# A minibinder for an EGF-like domain-containing protein from Amphimedon queenslandica

Target sequence: MLQVSTPSFNRTSYQEYSSPAPISLTTSISLSFHPTSSNGLILYIGDVSTTRDFLSLSLVSGRIQLRYDLGSGVAIIASSSVIPLNQWTSVTVNRVRKDGILVVDGVSTNGSSPGFAGLLNPVGNLYIGGGAGGVGGYQVSPNAGSHVGLTGCVDTATLRVNSFGLGAVISSRGVIQCQVDPCSHSPCQNGGSCVSSDLTYSCVCPLGYSGDQCQE

Starting binder sequence: MSIEEEVDEIIDKIKSMSKEDKKKFVKENGLEFSIKLLEAIKEEGLLTPENEKVVNAFLEFLKENQ

The site on the target, an EGF-like domain-containing protein from the sponge Amphimedon queenslandica, combined strands and loops. Helix 1 of the 66-residue binder lay along target Pro22 to Thr26, with Leu119 and Phe164 nearby. Helix 3 faced target Asn94 to Ile101, a stretch containing the charged Arg97 and Asp99.

All structures and binding outcomes here were computed, not measured. Each variant was compared with its parent sequence, the best design up to that point.

## Glu6 and the face of helix 3

The first variant placed threonine at binder Glu6, glutamine at Lys13, glutamate at Lys36 and valine at Ile41. Predicted binding was far weaker, and no reliable complex emerged. Glu6 had hydrogen-bonded to the target backbone from Ser24 to Thr26, which threonine may be too short to reach. Glu36 would also set a negative charge against target Asp99, the former salt-bridge partner of Lys36.

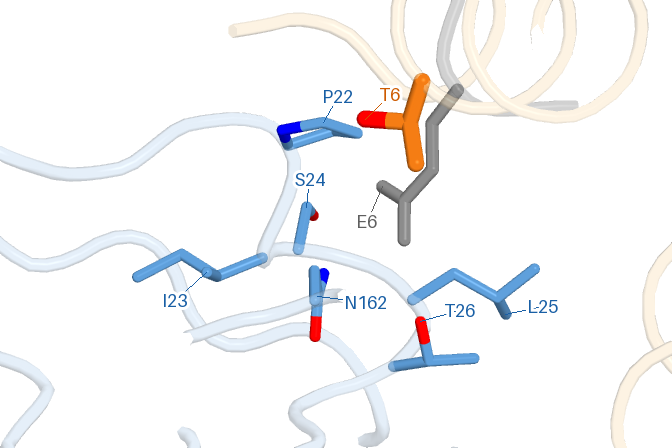
Threonine in place of Glu6 near target Pro22 to Thr26, with the old side chain gray, the new one orange and target residues blue. Each close-up shows one of several predicted models, with close polar atoms joined by dashes; the text counts only contacts that most of the models share.

Arginine in place of Leu37, with aspartate in place of Ala40, made predicted binding much weaker and left the binder's position uncertain. Leu37 had rested on target Val96, while Ala40 lay against target Arg97 and hydrogen-bonded to it through the backbone. Either new charge could have disturbed this close approach.

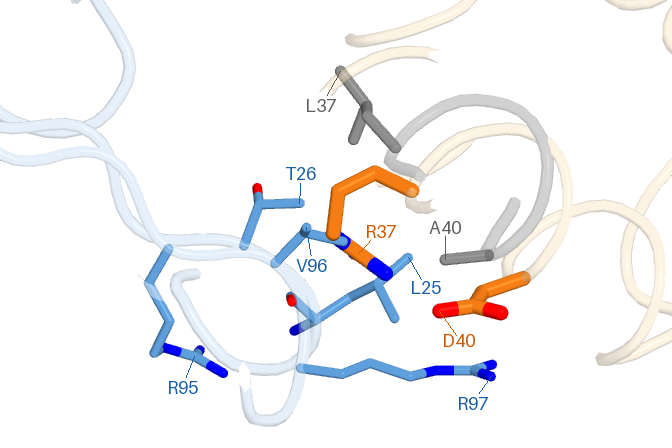
Arginine at 37 and aspartate at 40, overlaid on the parent pose near target Val96 and Arg97.

Another variant carried lysine in place of Glu6, valine of Phe33, phenylalanine of Leu37 and aspartate of Asn56. It was predicted to bind far more weakly, with no dependable placement. Lysine cannot accept hydrogen bonds as glutamate does, and valine offers less surface to the target patch that Phe33 had covered: Asn94, Arg95, Val96 and Ile101.

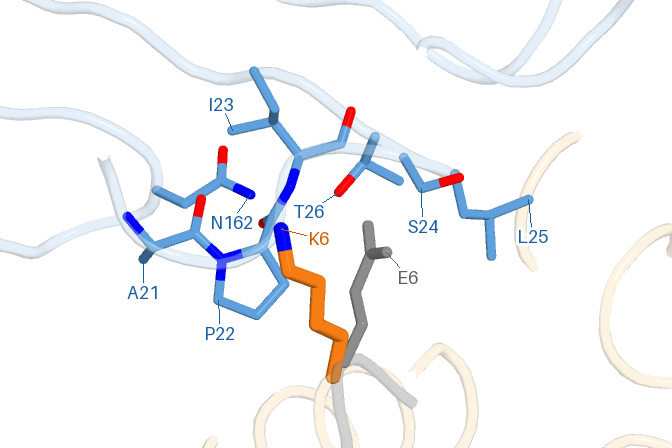
Lysine in place of Glu6, overlaid on the parent pose beside target Ser24, Leu25 and Thr26.

With alanine in place of both Met1 and Glu9, glutamate of Phe33 and aspartate of Glu44, predicted binding fell steeply and no clear pose remained. The alanines trimmed side chains that had touched target Pro22 and Phe164, and Asp44 shortened a salt-bridge partner of target Arg97. Glu33 brought charge to a partly nonpolar patch, possibly an added cost.

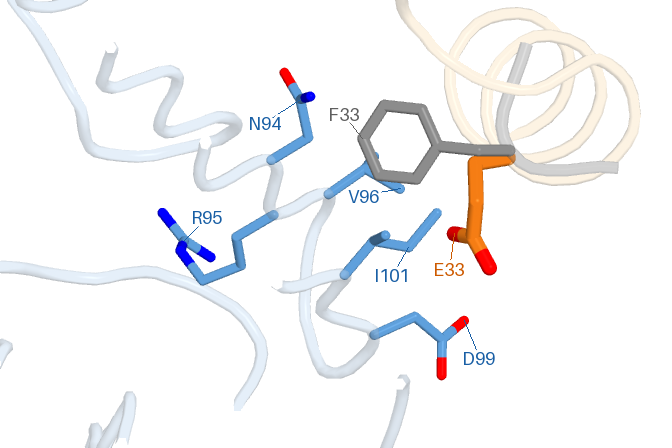
Glutamate in place of Phe33, overlaid on the parent pose near target Asn94, Val96 and Ile101.

Lysine in place of Phe33, together with glutamate in place of Ala40, gave much weaker predicted binding and an unresolved complex. Although target Asp99 and Arg97 offered opposite charges nearby, these may not have compensated for losing a flat ring and a compact methyl group.

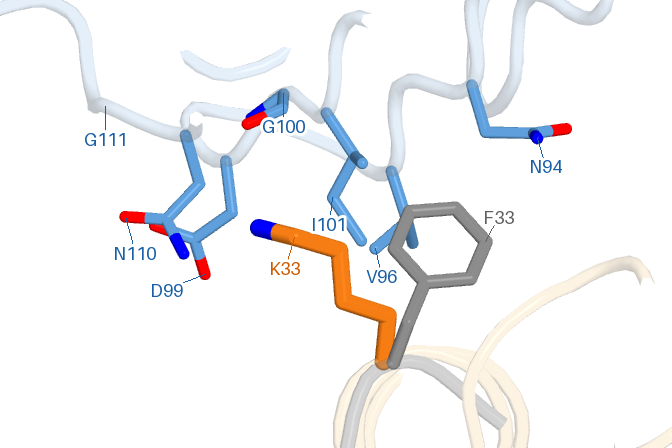
Lysine in place of Phe33, overlaid on the parent pose near target Val96, Asp99 and Ile101.

Glutamate in place of Ala40 was next paired with tyrosine in place of Phe61. Predicted binding was far weaker, and the binder could not be placed with confidence. Phe61 had made no lasting target contact, so suspicion fell on crowding between Glu40 and target Arg97, though an effect of Tyr61 on the fold was not excluded.

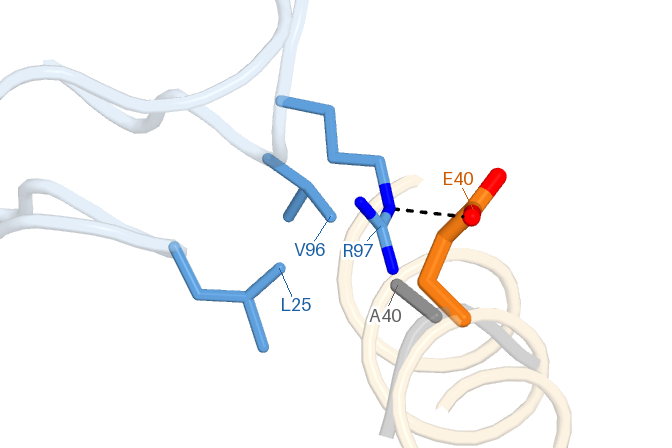
Glutamate in place of Ala40 beside target Leu25, Val96 and Arg97.

## The middle of helix 3

Lysine in place of Leu37, with aspartate in place of Asn56, made predicted binding stronger, and this variant became the parent sequence. Position 37 switched from target Val96 to Thr26, whose small polar side chain may suit a slender, flexible neighbor. Binder Lys36 now reached Val96, Ile3 touched target Leu25 and Glu9 touched target Pro22, while Asn29 lost its hydrogen bond to target Asn94. Asp56 stayed off the interface, but its contribution was not tested separately.

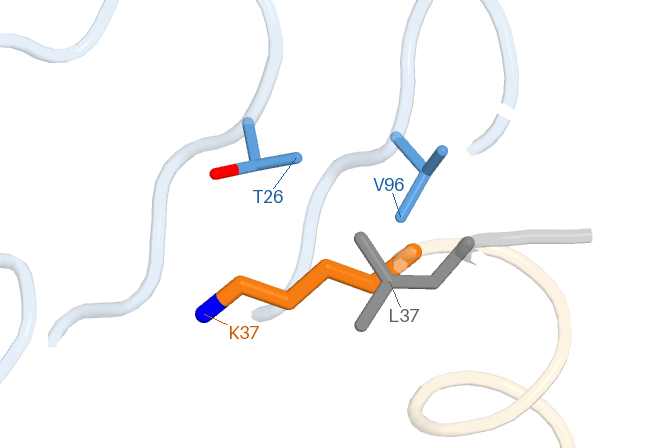
Lysine in place of Leu37 near target Thr26 and Val96.

Tyrosine in place of Met1 and histidine in place of Phe33 left predicted binding much weaker. Tyr1 kept target Pro22 and added Ala21. Phe33 had spanned target Asn94 to Val96 and Asp99 to Ile101, but His33 retained only Asn94, suggesting that a smaller, more polar ring covered this surface poorly.

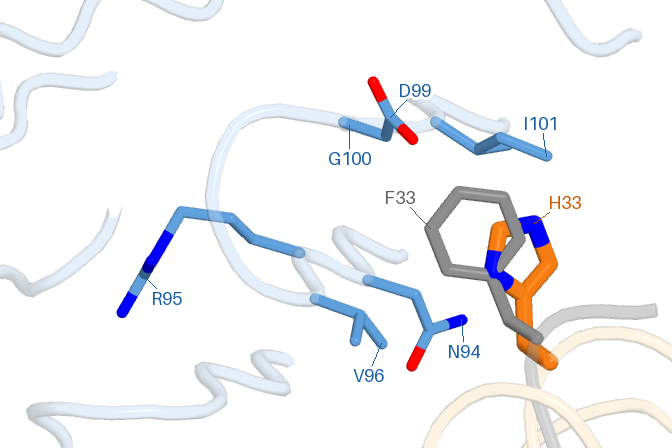
Histidine in place of Phe33 near target Asn94, Val96 and Ile101.

A variant with tyrosine in place of Lys36 and arginine in place of Lys37 was far weaker in predicted binding. Tyr36 still touched target Val96 but exchanged the salt bridge to Asp99 for a hydrogen bond. Arg37 met both target Thr26 and Val96. Elsewhere, binder Ile3 and Ala40 lost target Leu25, and Phe33 lost target Gly100, so the bulkier pair may have shifted the binder.

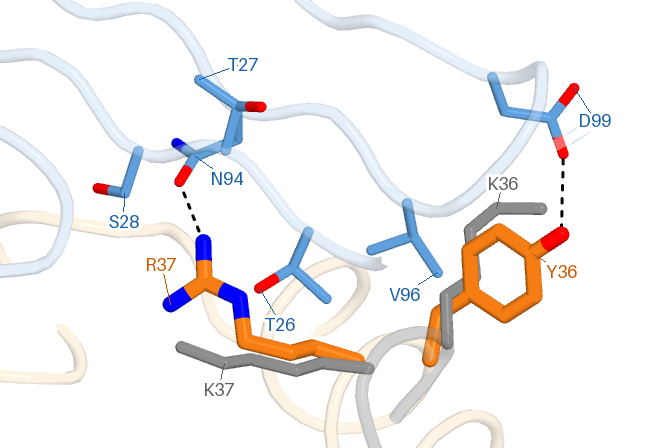
Tyrosine at 36 and arginine at 37 near target Thr26, Val96 and Asp99.

## Helices 1 and 3 across the site

Glutamine in place of Glu6, again with arginine in place of Lys37, sharply weakened predicted binding and yielded no trustworthy pose. Glutamine matches glutamate in length but lacks its charge, and so may hold the target backbone at Ser24 to Thr26 less firmly. Arg37 had already accompanied losses, however, and could have been responsible.

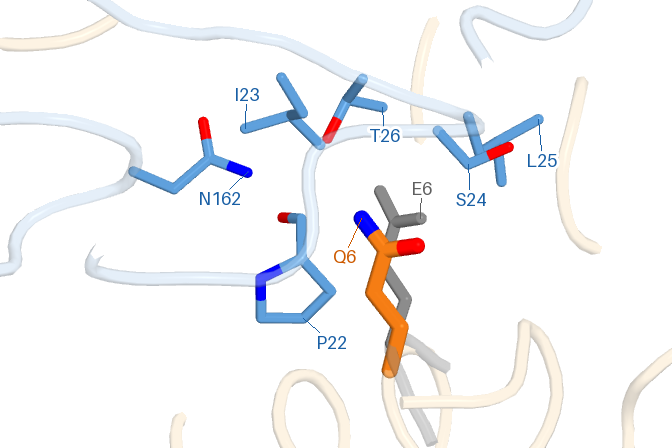
Glutamine in place of Glu6, overlaid on the parent pose along target Pro22 to Thr26.

Histidine in place of Glu6 was combined with leucine of Glu9, tyrosine of Asn29 and alanine of Lys36. Predicted binding was far weaker, without a settled complex. The mutations removed the carboxylate facing the target backbone, the asparagine then hydrogen-bonded to target Ser28 and the lysine paired with target Asp99. Any effect of Leu9 near target Pro22 and Phe164 was obscured.

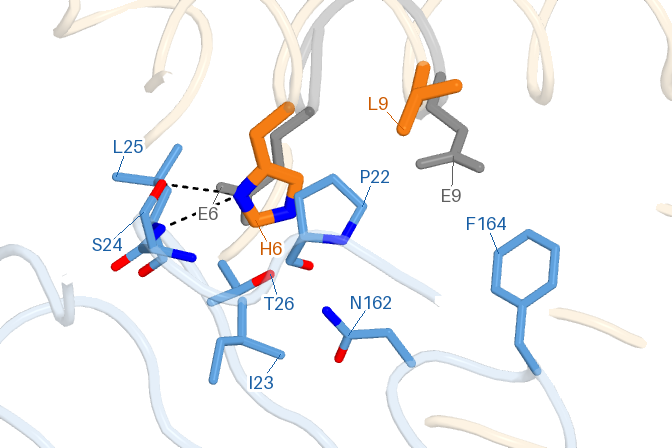
Histidine at 6 and leucine at 9 near target Pro22 to Thr26 and Phe164.

Valine in place of Ile3 and tyrosine in place of Glu43 produced a large drop in predicted binding. The shorter Val3 kept target Leu119 but lost Leu25. Tyr43 made no stable contact where glutamate had formed a salt bridge with target Arg97. Binder Ala40 also lost its backbone hydrogen bond to Arg97, and Glu6 no longer nestled against target Ser24. Glu43 may have helped position the arginine.

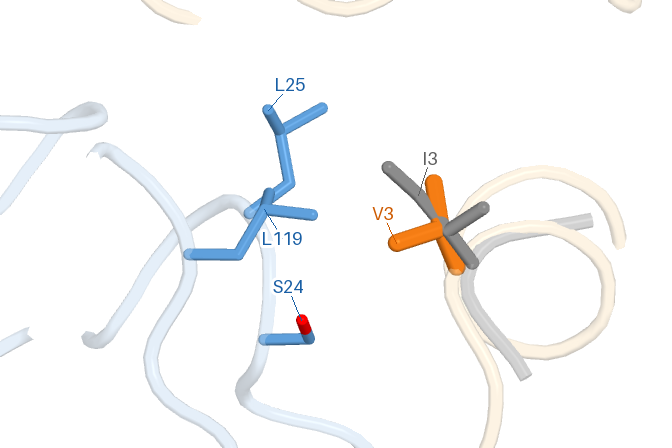
Valine in place of Ile3 near target Ser24, Leu25 and Leu119.

Leucine in place of Ile3, isoleucine of Phe33, phenylalanine of Lys37 and lysine of Asn65 together gave much weaker predicted binding and an uncertain pose. Ile33 kept a nonpolar side chain near target Val96 and Ile101 but lacked the broad ring, and Phe37 brought rigid bulk to target Thr26. Poor shape matching was a plausible cause.

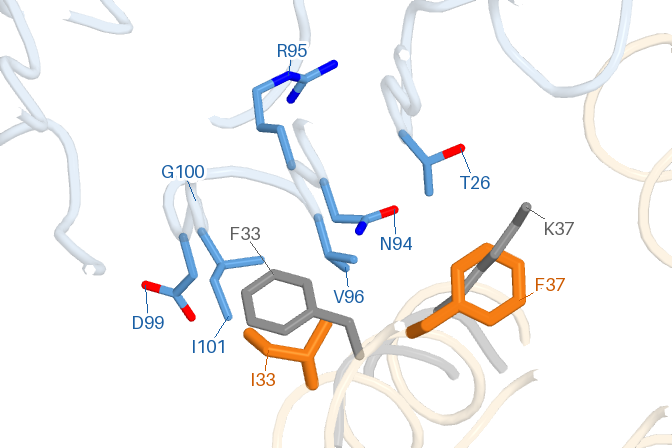
Isoleucine at 33 and phenylalanine at 37 near target Thr26, Val96 and Ile101.

With leucine in place of Phe33 and arginine in place of Lys37, the binder was predicted to bind far more weakly and had no well-defined position. Leucine may not reproduce the reach of phenylalanine from target Asn94 to Ile101, although the recurring Arg37 again prevented a clean assignment.

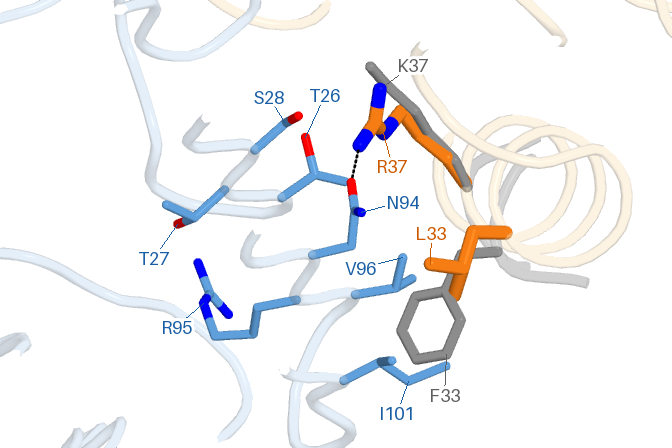
Leucine at 33 and arginine at 37 near target Thr26, Asn94, Val96 and Ile101.

## The rim and positions outside the interface

Isoleucine in place of Glu9, with methionine in place of Ile11, strengthened predicted binding, and both were carried into the new parent sequence. Ile9 touched target Pro22 and Phe164 just as glutamate had, but a hydrocarbon side chain probably suited those nonpolar rings better. Position 11 had no steady target contact before or after, though an indirect contribution remained possible.

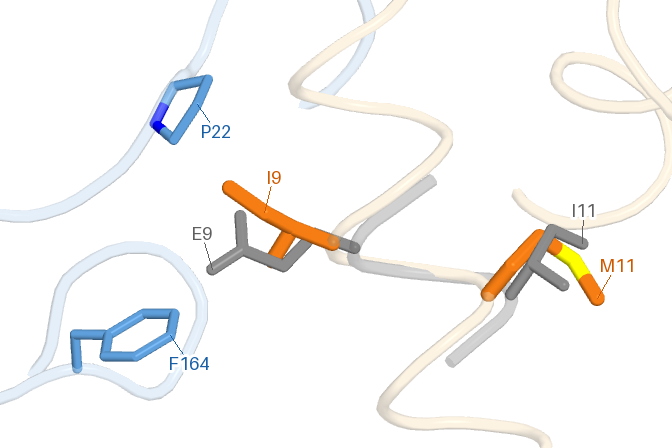
Isoleucine at 9 and methionine at 11, shown with target Pro22 and Phe164.

Aspartate in place of Asn51 and lysine in place of Glu60 made predicted binding far weaker, and no reliable pose was found. Neither of these helix 4 positions had consistently touched the target, so the contacts did not explain the result.

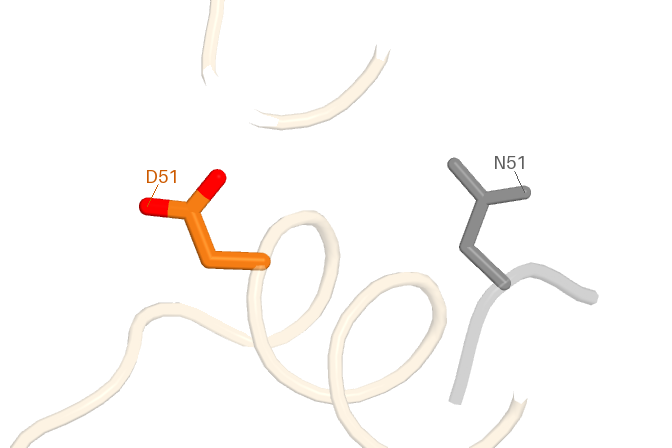
Aspartate in place of Asn51, overlaid on the parent pose, with no target residue close enough to draw.

Histidine in place of Asn29 came with isoleucine of Leu31, phenylalanine of Leu46 and lysine of Asn65. Predicted binding was stronger, and the parent sequence took on all four mutations. Position 29 traded a hydrogen bond to target Ser28 for contact with Asn94, against which a flat polar ring may sit well. The other three positions had no sustained target contact, and no single mutation could be credited.

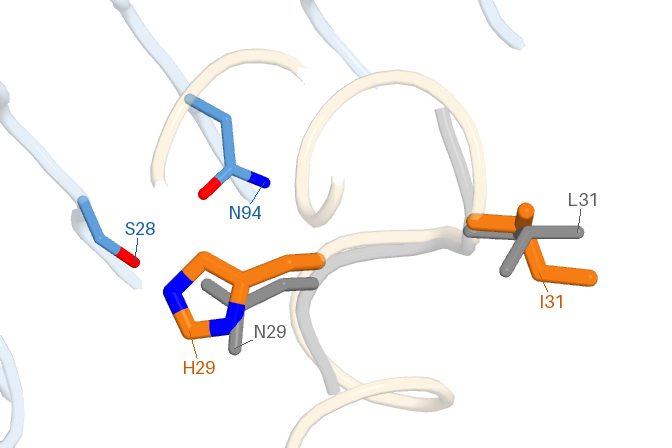
Histidine at 29 and isoleucine at 31, shown with target Ser28 and Asn94.

Histidine in place of Ile3 and phenylalanine in place of Ile9 led to much weaker predicted binding. His3 still met target Leu119, but with a more polar surface. Phe9 added target Ala21 to Pro22 and Phe164, and binder Lys13 also reached Phe164. Binder Glu6, however, lost target Ile23 and its hydrogen bond to the Thr26 backbone, suggesting that the rings had nudged helix 1 out of place.

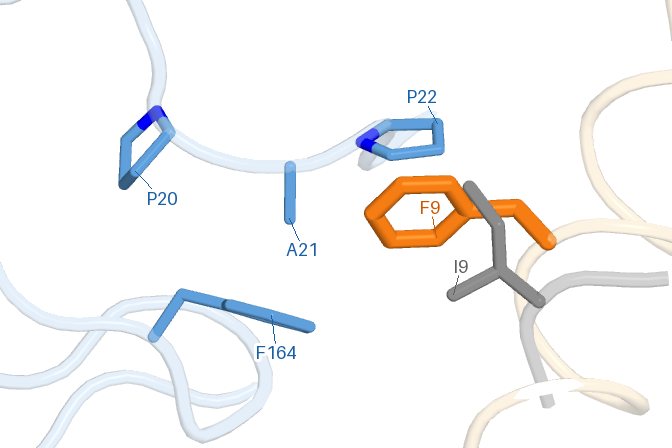
Phenylalanine in place of Ile9 near target Ala21, Pro22 and Phe164.

## The binder and its site

The best design carried Ile9, Met11, His29, Ile31, Lys37, Phe46, Asp56 and Lys65 as its changes from the start. Its predicted binding was far stronger than that of the starting binder, and its interface was modelled with confidence.

Final binder sequence: MSIEEEVDIIMDKIKSMSKEDKKKFVKEHGIEFSIKKLEAIKEEGFLTPENEKVVDAFLEFLKEKQ

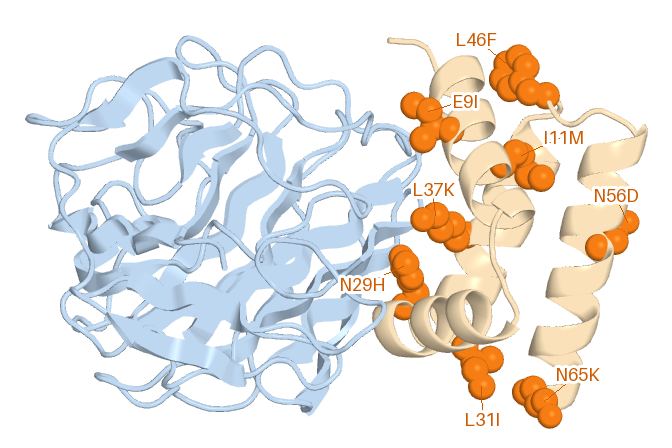
The whole final complex, with the target pale blue, the binder pale orange and side chains that differ from the start as orange spheres.

Because mutations always came in groups, the preferences at individual positions were inferred. The predictions favored glutamate at binder position 6, hydrogen-bonded to the target backbone from Ser24 to Thr26, and phenylalanine at 33, spread over target Asn94 and Asp99 to Ile101. Every variant replacing either was predicted to bind far more weakly.

Around these, the predictions favored lysine at 36 for target Asp99, and a small alanine at 40 flanked by glutamates at 43 and 44 for target Arg97. Isoleucines at 3 and 9 suited the nonpolar target residues Leu119, Pro22 and Phe164, while lysine at 37 and histidine at 29 fitted beside target Thr26 and Asn94. They disfavored variants with acidic residues at 40, arginine or phenylalanine at 37, or extra rim contacts gained at the expense of the Glu6 hydrogen bonds.